# Design review: an antibody Fv against MnmG

The starting design was an antibody Fv set against the tRNA uridine 5-carboxymethylaminomethyl modification enzyme MnmG from an uncultured Muribaculum species, possibly a single domain of it. All structures and binding effects here were computational predictions, with no experimental measurements behind them.

Target sequence: MEIKVKYAGYIEKEMKEAAKLISMEKLRLDDLDYDQIPNLSLESRQKLKLVNPLSLGQASRISGVNPADIAVLAVYLKQKRS

Starting design: VH: EVQLQQSGPELVKPGASVKMSCKASGYGSIDYFIHWVKQKPGQGLEWIGYILIKNGNTKYNEKFKGKATLTSDKSSSTAYMELSSLTSEDSAVYYCARDGHNVYWGQGTLVTVSA VL: DIVMTQSPATLSVTPGDRVSLSCRASQSVLFLLHWYRQKSHESPRLLIKYATTLHSGIPSRFSGSGSGSDFTLSINSVEPEDVGVYYCQNVMVLPYTFGSGTKLEIK

Folding the sequences together gives this model.
């Protein structure tokens, strides 16, 4: 019980932070060079290059692209535009 | 399985330069970002910068701009770091590490700067 | 730069003890944080990726928790082989800074 409760609370917070970044669905990805973005898994980088999604929302729905990769992309986009 | 093989130890004089290597082997080796990390004896880890072997794309920690230069050779799947204008403060073990979800480290290159 | 503050600096324990190592970031890094162990005269080794995910091949006695700016690495029953220095690393924003480390010793 205590362990499950602690883990459930952490997962909810992690998903909330990732979801906040994903809510930036209007952020365009057509200017991205994925070979400039570190910390993506090899699979994610390859699939992102292959699919060439137009938005973070589209990217999040690609099989093999996980929340960590989406968080990395969102942070990169925020830094690139600032 | 991905392996990172670093060049051997260097004993160099102040004011000189040294260039070390990190050869990445395994599937997709040129598509990995290689990060460089400094560790002075008995001290913690400092992030220097990264390079993508495939095309030479780099980013540096501002602290190491002008000290470290990262290059790569796609055909040999090798990343290089050159340290210039060496001083005793540059004496350290330098690691390369592959990023992604699974971070793998090379064995380190010891650089000793001695008059 | 994001400052990663680890505490305690040194932790002396008896085998079988349950221990917790703290890492605090000066700004939120979300869950984009890795934990490493470095044994004497060896390269660092990844233990926990993205705050909570146990790396393949790492014993289940290791776990990670936290998000945002406060993170914990836990070892539920320390073994003699766990001696070393533990580092956290920000992998969210450049520069990808490491914490100062926690040295784990066996009494």
């Amino acid at each position: 019980m205590e362990i499950k409760v602690k883990y459930a609370g952490y997962i909810e917070k992690e998903m909330k932070e990732a979801a906040k970044l994903i809510s930036m669905e209007k952020l365009r990805l057509d200017d991205l060079d994925y070979d400039q973005i570190p910390n993506l898994s090899l699979e994610s980088r390859q699939k992102l290059k292959l699919v060439n999604p137009l938005s973070l929302g589209q990217a999040s729905r690609i099989s093999g692209v996980n929340p960590a990769d989406i968080a990395v992309l969102a942070v990169y986009l925020k830094q690139k535009r600032s | 399985e991905v392996q990172l093989q670093q060049s051997g130890p260097e004993l160099v004089k102040p004011g000189a330069s040294v260039k070390m290597s990190c050869k990445a082997s395994g599937y997709g080796s040129i598509d990995y970002f290689i990060h460089w990390v400094k560790q002075k004896p008995g001290q913690g880890l400092e992030w220097i910068g990264y390079i993508l072997i495939k095309n030479g794309n780099t980013k540096y920690n501002e602290k190491f701009k002008g000290k470290a230069t990262l290059t790569s050779d796609k055909s040999s799947s090798t990343a290089y770091m050159e340290l210039s204008s060496l001083t005793s403060e540059d004496s350290a073990v330098y690691y390369c590490a592959r990023d992604g979800h699974n971070v793998y480290w090379g064995q380190g290159t010891l650089v000793t700067v001695s008059a | 730069d994001i400052v990663m503050t680890q505490s305690p600096a040194t932790l002396s324990v008896t085998p079988g003890d349950r221990v917790s190592l703290s890492c605090r970031a000066s700004q939120s890094v979300l869950f984009l944080l890795h934990w490493y162990r470095q044994k004497s005269h060896e390269s660092p080794r990844l233990l926990i990726k993205y705050a909570t995910t146990l790396h393949s091949g790492i014993p289940s006695r290791f776990s990670g928790s936290g998000s945002g700016s406060d993170f914990t690495l836990s070892i539920n029953s320390v073994e003699p082989e766990d001696v070393g220095v533990y580092y956290c690393q920000n992998v969210m924003v450049l520069p990808y800074t490491f914490g100062s480390g926690t040295k784990l010793e066996i009494k």

Numbering runs sequentially along each chain. Antibody residues are marked heavy or light, and unmarked residues belong to the target.

The heavy chain lay along D35 to R45, a stretch containing the loop from I37 to S41, and heavy K54 formed a salt bridge with D35. The light chain also reached that loop and covered a helical surface including A68, A71, V72 and V75.

## Step 1. Light Y96->F

Light Y96, in CDR-L3, packed on P38 and hydrogen-bonded to N39. The calculation favored replacing it with phenylalanine, making this the baseline. The ring stayed on P38, and the backbone of light V91 gained a hydrogen bond to N39, while heavy Y27 lost contact with L42. The hydroxyl was probably expendable because N39 found another partner.

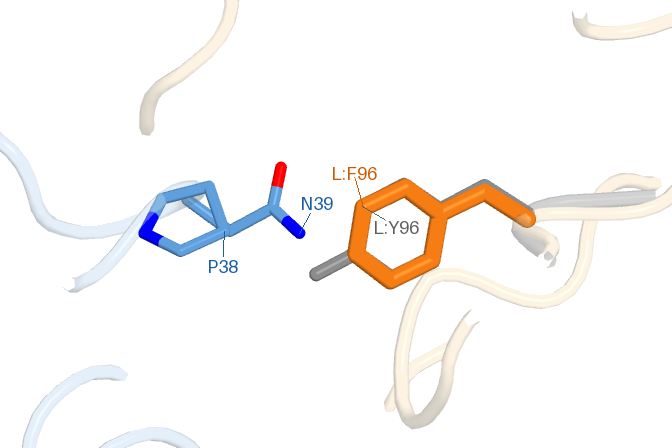
Light Y96->F beside P38 and N39, with the old side chain gray, the new one orange and target residues blue. Throughout, dashed lines are the polar contacts of just the one model drawn; the text goes by what most predictions agree on, which may be fewer bonds.

## Step 2. Light F31->L

In the baseline, light F31 of CDR-L1 rested on E17, A68 and A71. Leucine was disfavored and was dropped. It packed on E14 instead, so leaving the small, nonpolar alanines may have been the cost.

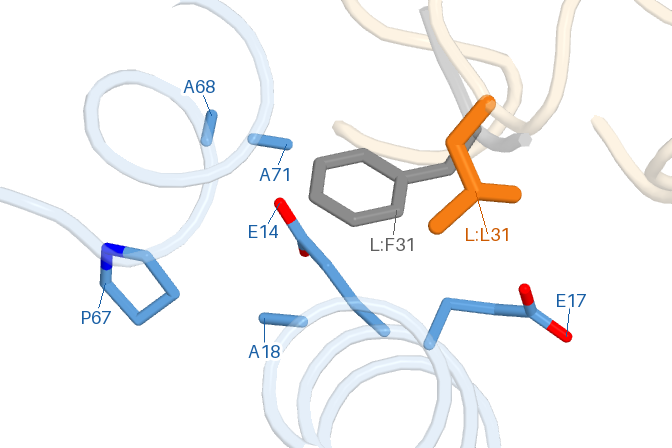
Light F31->L with E14, E17, A68 and A71.

## Step 3. Heavy D31->Q

Heavy D31, in CDR-H1, packed on L42 and hydrogen-bonded through its backbone to R45. The calculation was essentially indifferent to glutamine, so the baseline stood. The L42 contact survived, the bond to R45 disappeared, and heavy Y27 returned to L42. The negative charge seemed to matter little.

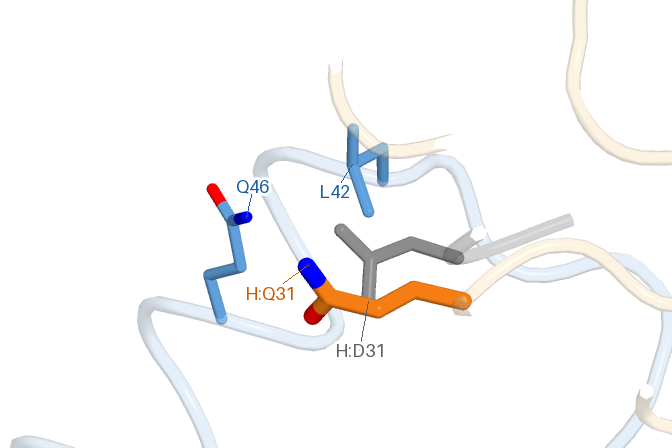
Heavy D31->Q near L42 and Q46.

## Step 4. Light V91->T

Light V91, in CDR-L3, held N39 by a backbone hydrogen bond. Threonine was neither favored nor disfavored, and valine stayed. The bond persisted, and heavy Y27 again touched L42. A similarly shaped side chain would be expected to leave a backbone interaction undisturbed.

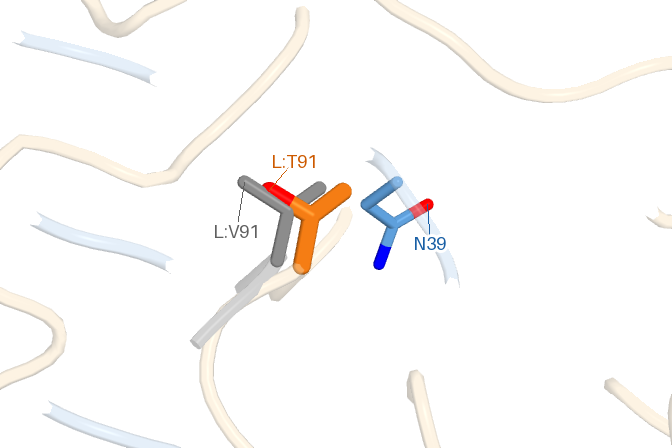
Light V91->T next to N39.

## Step 5. Light F31->I and light Y50->F

Light F31 lay against E17, A68 and A71, while light Y50, in CDR-L2, packed on A68. Together the mutations were favored by the calculation, and both entered the baseline. Light I31 only grazed A68, and light F50 kept its packing there. Dropping a hydroxyl may suit that nonpolar spot, but the contacts did not explain the gain, and neither mutation was tested alone.

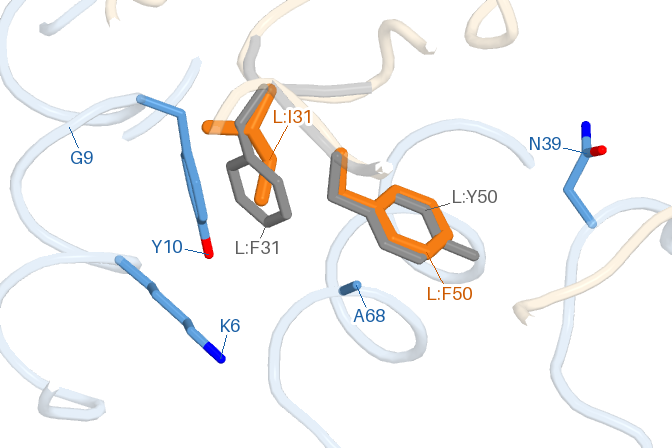
Light F31->I and light Y50->F with K6, G9, Y10, N39 and A68, the old binder superimposed on the new pose.

## Step 6. Heavy G100->K and heavy H101->K

In CDR-H3, heavy G100 brushed N39, L40 and S41, while heavy H101 packed on S41 and hydrogen-bonded to N66 and D69. The calculation strongly disfavored the pair, which was discarded. No reliable binding arrangement emerged. Adjacent lysines might have been hard to bury, or the histidine's bonds might have been missed; the causes could not be separated.

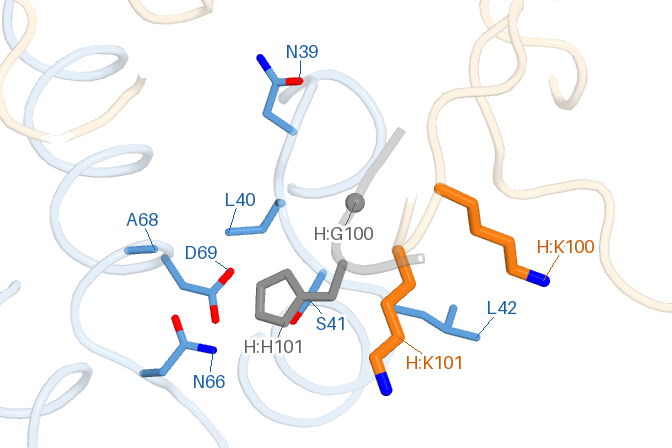
Heavy G100->K and heavy H101->K among N39, L40, S41, N66 and D69.

## Step 7. Light I31->K

Light I31 made only glancing contact with A68. Lysine there was disfavored, leaving the baseline unchanged. It found no consistent partner on the target, and heavy D99 stopped packing on N39. A flexible, charged side chain was plausibly a poor match for the alanine surface.

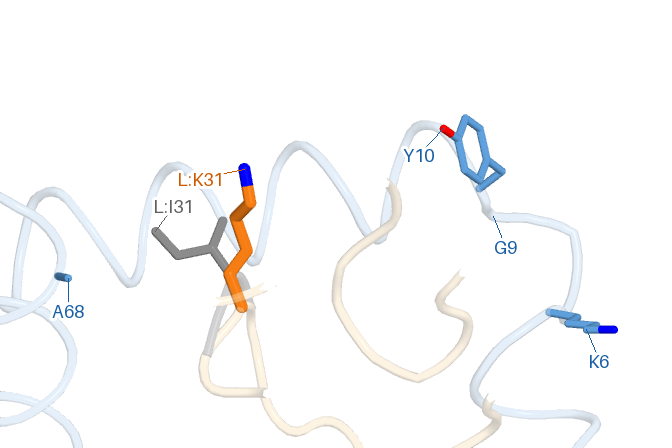
Light I31->K with K6, G9, Y10 and A68.

## Step 8. Heavy G100->I

Heavy G100, having no side chain, only skimmed N39, L40 and S41. Isoleucine was favored by the calculation and joined the baseline. It packed on N39, light I31 and light L32 gained packing on A68, and the backbone of light M92 bonded to N39. Meanwhile heavy D99 lost its packing and hydrogen bond with N39, and heavy H101 lost its bond to D69. Filling space beside the loop apparently seated the light chain more closely, outweighing those losses.

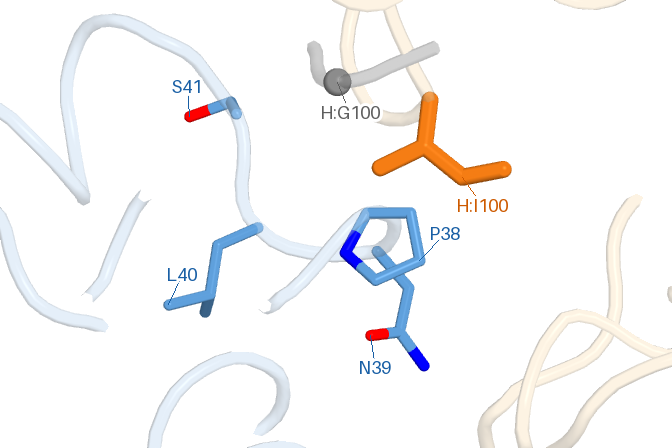
Heavy G100->I alongside P38, N39, L40 and S41.

## Step 9. Heavy Y50->K

Heavy Y50, in CDR-H2, packed against P38. Lysine was heavily disfavored and was not kept. The variant could not be placed on the target with confidence. Proline stacks well against aromatic rings, and a charged chain probably offered no comparable surface.

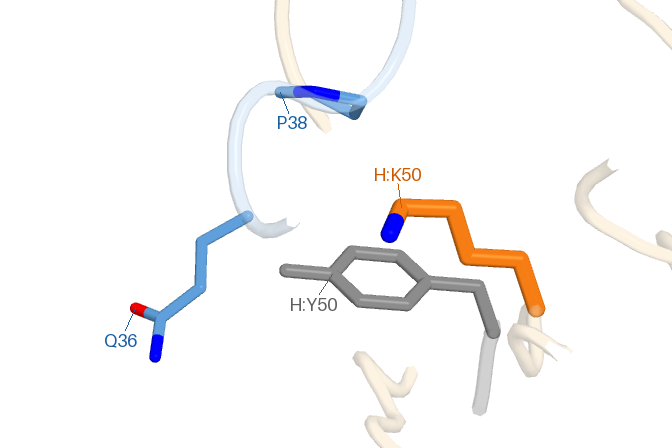
Heavy Y50->K near Q36 and P38.

## Step 10. Heavy F33->G

Heavy F33, in CDR-H1, contacted D35, I37, P38 and R45. With glycine, the design was strongly disfavored by the calculation, and phenylalanine remained. The modelled complex no longer had a dependable orientation. Removing the ring likely left a hollow against the target loop.

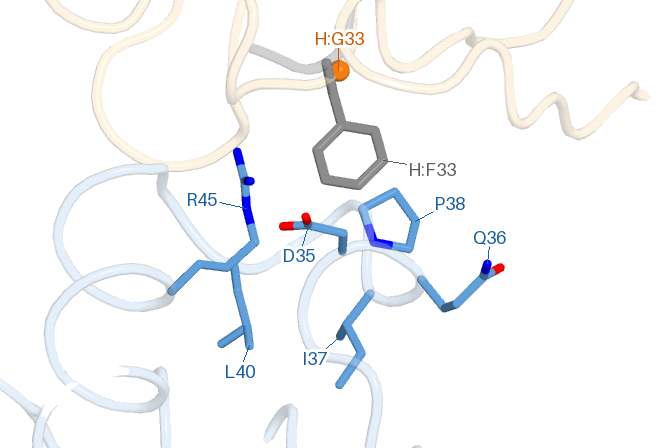
Heavy F33->G with D35, I37, P38 and R45, the variant overlaid on the earlier design's pose.

## Step 11. Heavy Y32->F and heavy H101->I

Heavy Y32, in CDR-H1, packed on L42, and heavy H101 on S41. The calculation disfavored this combination by a wide margin, so neither mutation was retained. No trustworthy pose was found. Both pairs that replaced heavy H101 fared badly, hinting that its polar ring suited the site, although it was never changed alone.

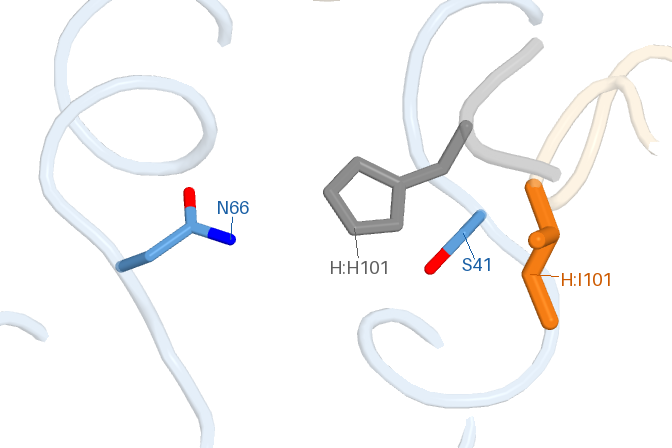
Heavy H101->I near S41 and N66, the variant overlaid on the earlier design's pose.

## Step 12. Heavy F33->H

The ring of heavy F33 still sat against D35, I37, P38 and R45. Histidine was disfavored, and the baseline held. It packed on P38 and R45 and hydrogen-bonded to the backbone of D35, but I37 was left untouched and light I31 no longer packed on A68. Taken with the glycine result, this suggested that a ring maintained the pose and that a larger, nonpolar one fitted better.

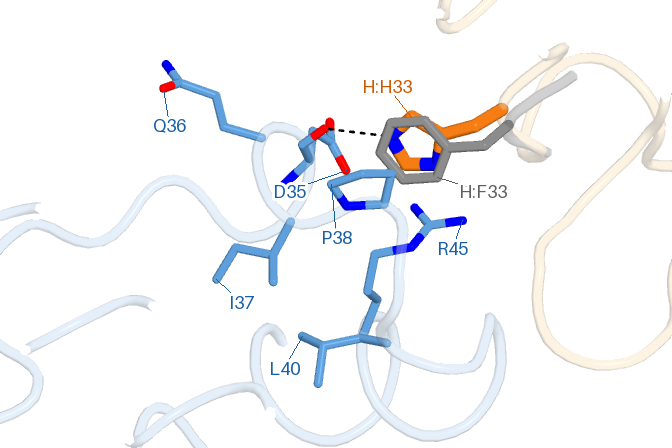
Heavy F33->H among D35, I37, P38 and R45.

## Step 13. Light V91->T

This mutation was repeated on the current baseline, where the backbone of light V91 still bonded to N39. The calculation again showed no real preference, and valine was kept. Threonine preserved the bond, consistent with the backbone doing the work here.

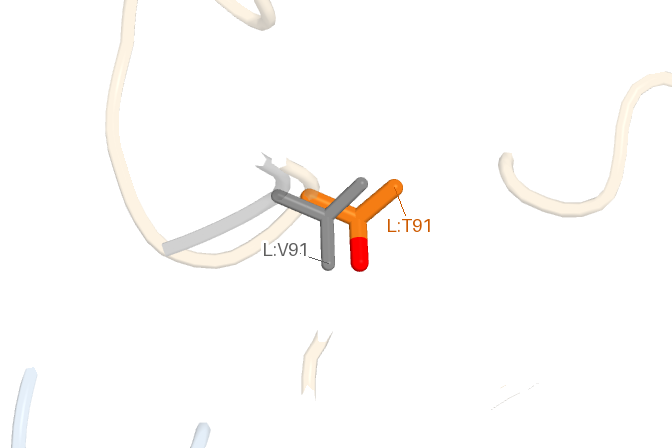
Light V91->T, with no target residue near enough to be drawn.

## Step 14. Heavy D31->Y

Heavy D31 had retained its packing on L42 and its backbone bond to R45. Tyrosine came out about even and was not adopted. Both interactions remained. Since aspartate, glutamine and tyrosine fared alike, the position appeared tolerant of both size and charge.

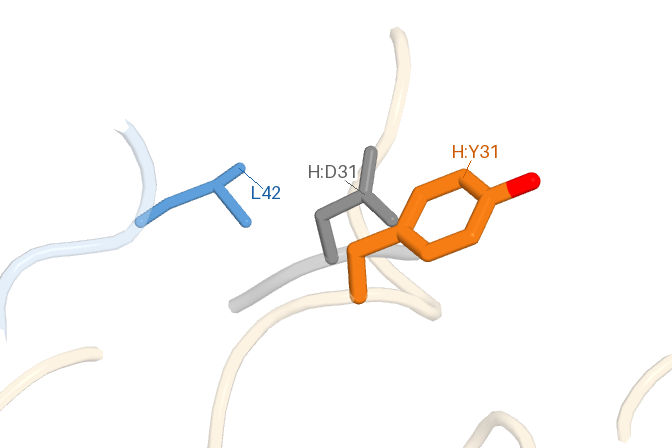
Heavy D31->Y beside L42.

## Step 15. Heavy D99->Y and light L30->K

Heavy D99, in CDR-H3, lightly touched L40, S41 and L42, as did light L30, in CDR-L1, with E17, L21, A71 and V75. The pair was sharply disfavored by the calculation and was set aside. Heavy Y99 made no lasting target contact, and light K30 packed on V75. Heavy H101 regained its bond to D69, but light L32 lost A68. Bulk near the loop or charge beside the nonpolar helix could have been responsible, though the contacts did not account for so large a penalty.

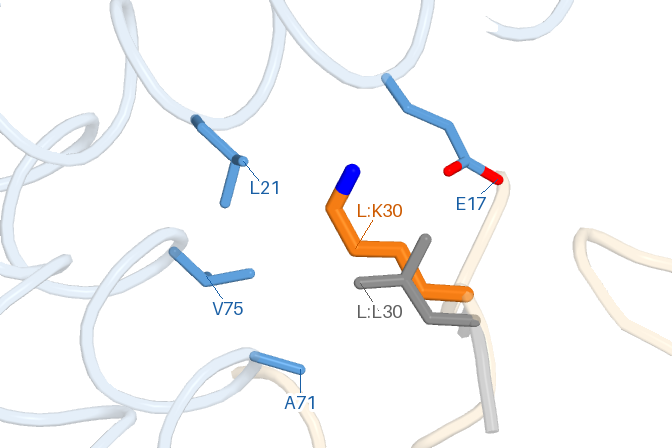
Light L30->K with E17, L21, A71 and V75.

## The resulting design

The best design came from step 8 and carried light Y96->F, light F31->I, light Y50->F and heavy G100->I. The calculation favored it far above the start, with moderate confidence in the predicted interface.

Final design: VH: EVQLQQSGPELVKPGASVKMSCKASGYGSIDYFIHWVKQKPGQGLEWIGYILIKNGNTKYNEKFKGKATLTSDKSSSTAYMELSSLTSEDSAVYYCARDIHNVYWGQGTLVTVSA VL: DIVMTQSPATLSVTPGDRVSLSCRASQSVLILLHWYRQKSHESPRLLIKFATTLHSGIPSRFSGSGSGSDFTLSINSVEPEDVGVYYCQNVMVLPFTFGSGTKLEIK

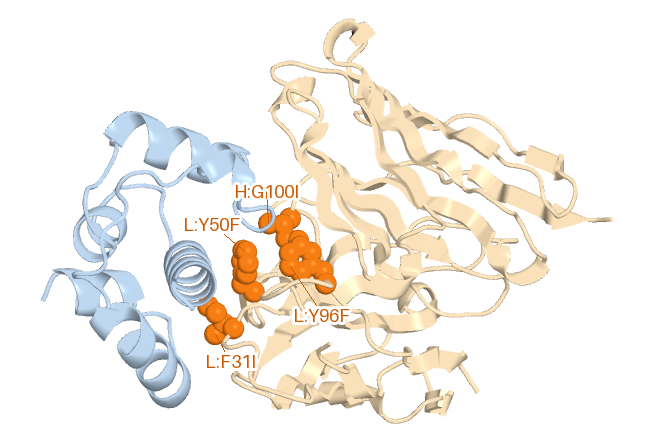
The whole final complex, with the target pale blue, the binder pale orange and side chains that differ from the start as orange spheres.

## What this target wants from a binder

The predictions favored a close, largely nonpolar grip on the loop around P38 and N39. That meant phenylalanine at heavy 33 and light 96, an aromatic ring at heavy 50, and isoleucine at heavy 100, with the backbones of light 91 and 92 hydrogen-bonding to N39. Over the helix, they favored light I31 and light F50 as a pair at A68, alongside light L32 on A68, A71 and V72 and light M92 on V75. Heavy K54 kept its salt bridge to D35, but its value went untested. Heavy 31 and light 91 tolerated the substitutions tried without gain.

The predictions argued against glycine or histidine at heavy 33, lysine at heavy 50, and leucine or lysine at light 31. Every variant that introduced lysine was disfavored. Heavy H101, heavy D99 and light L30 looked safest left alone, though that evidence came only from paired mutations.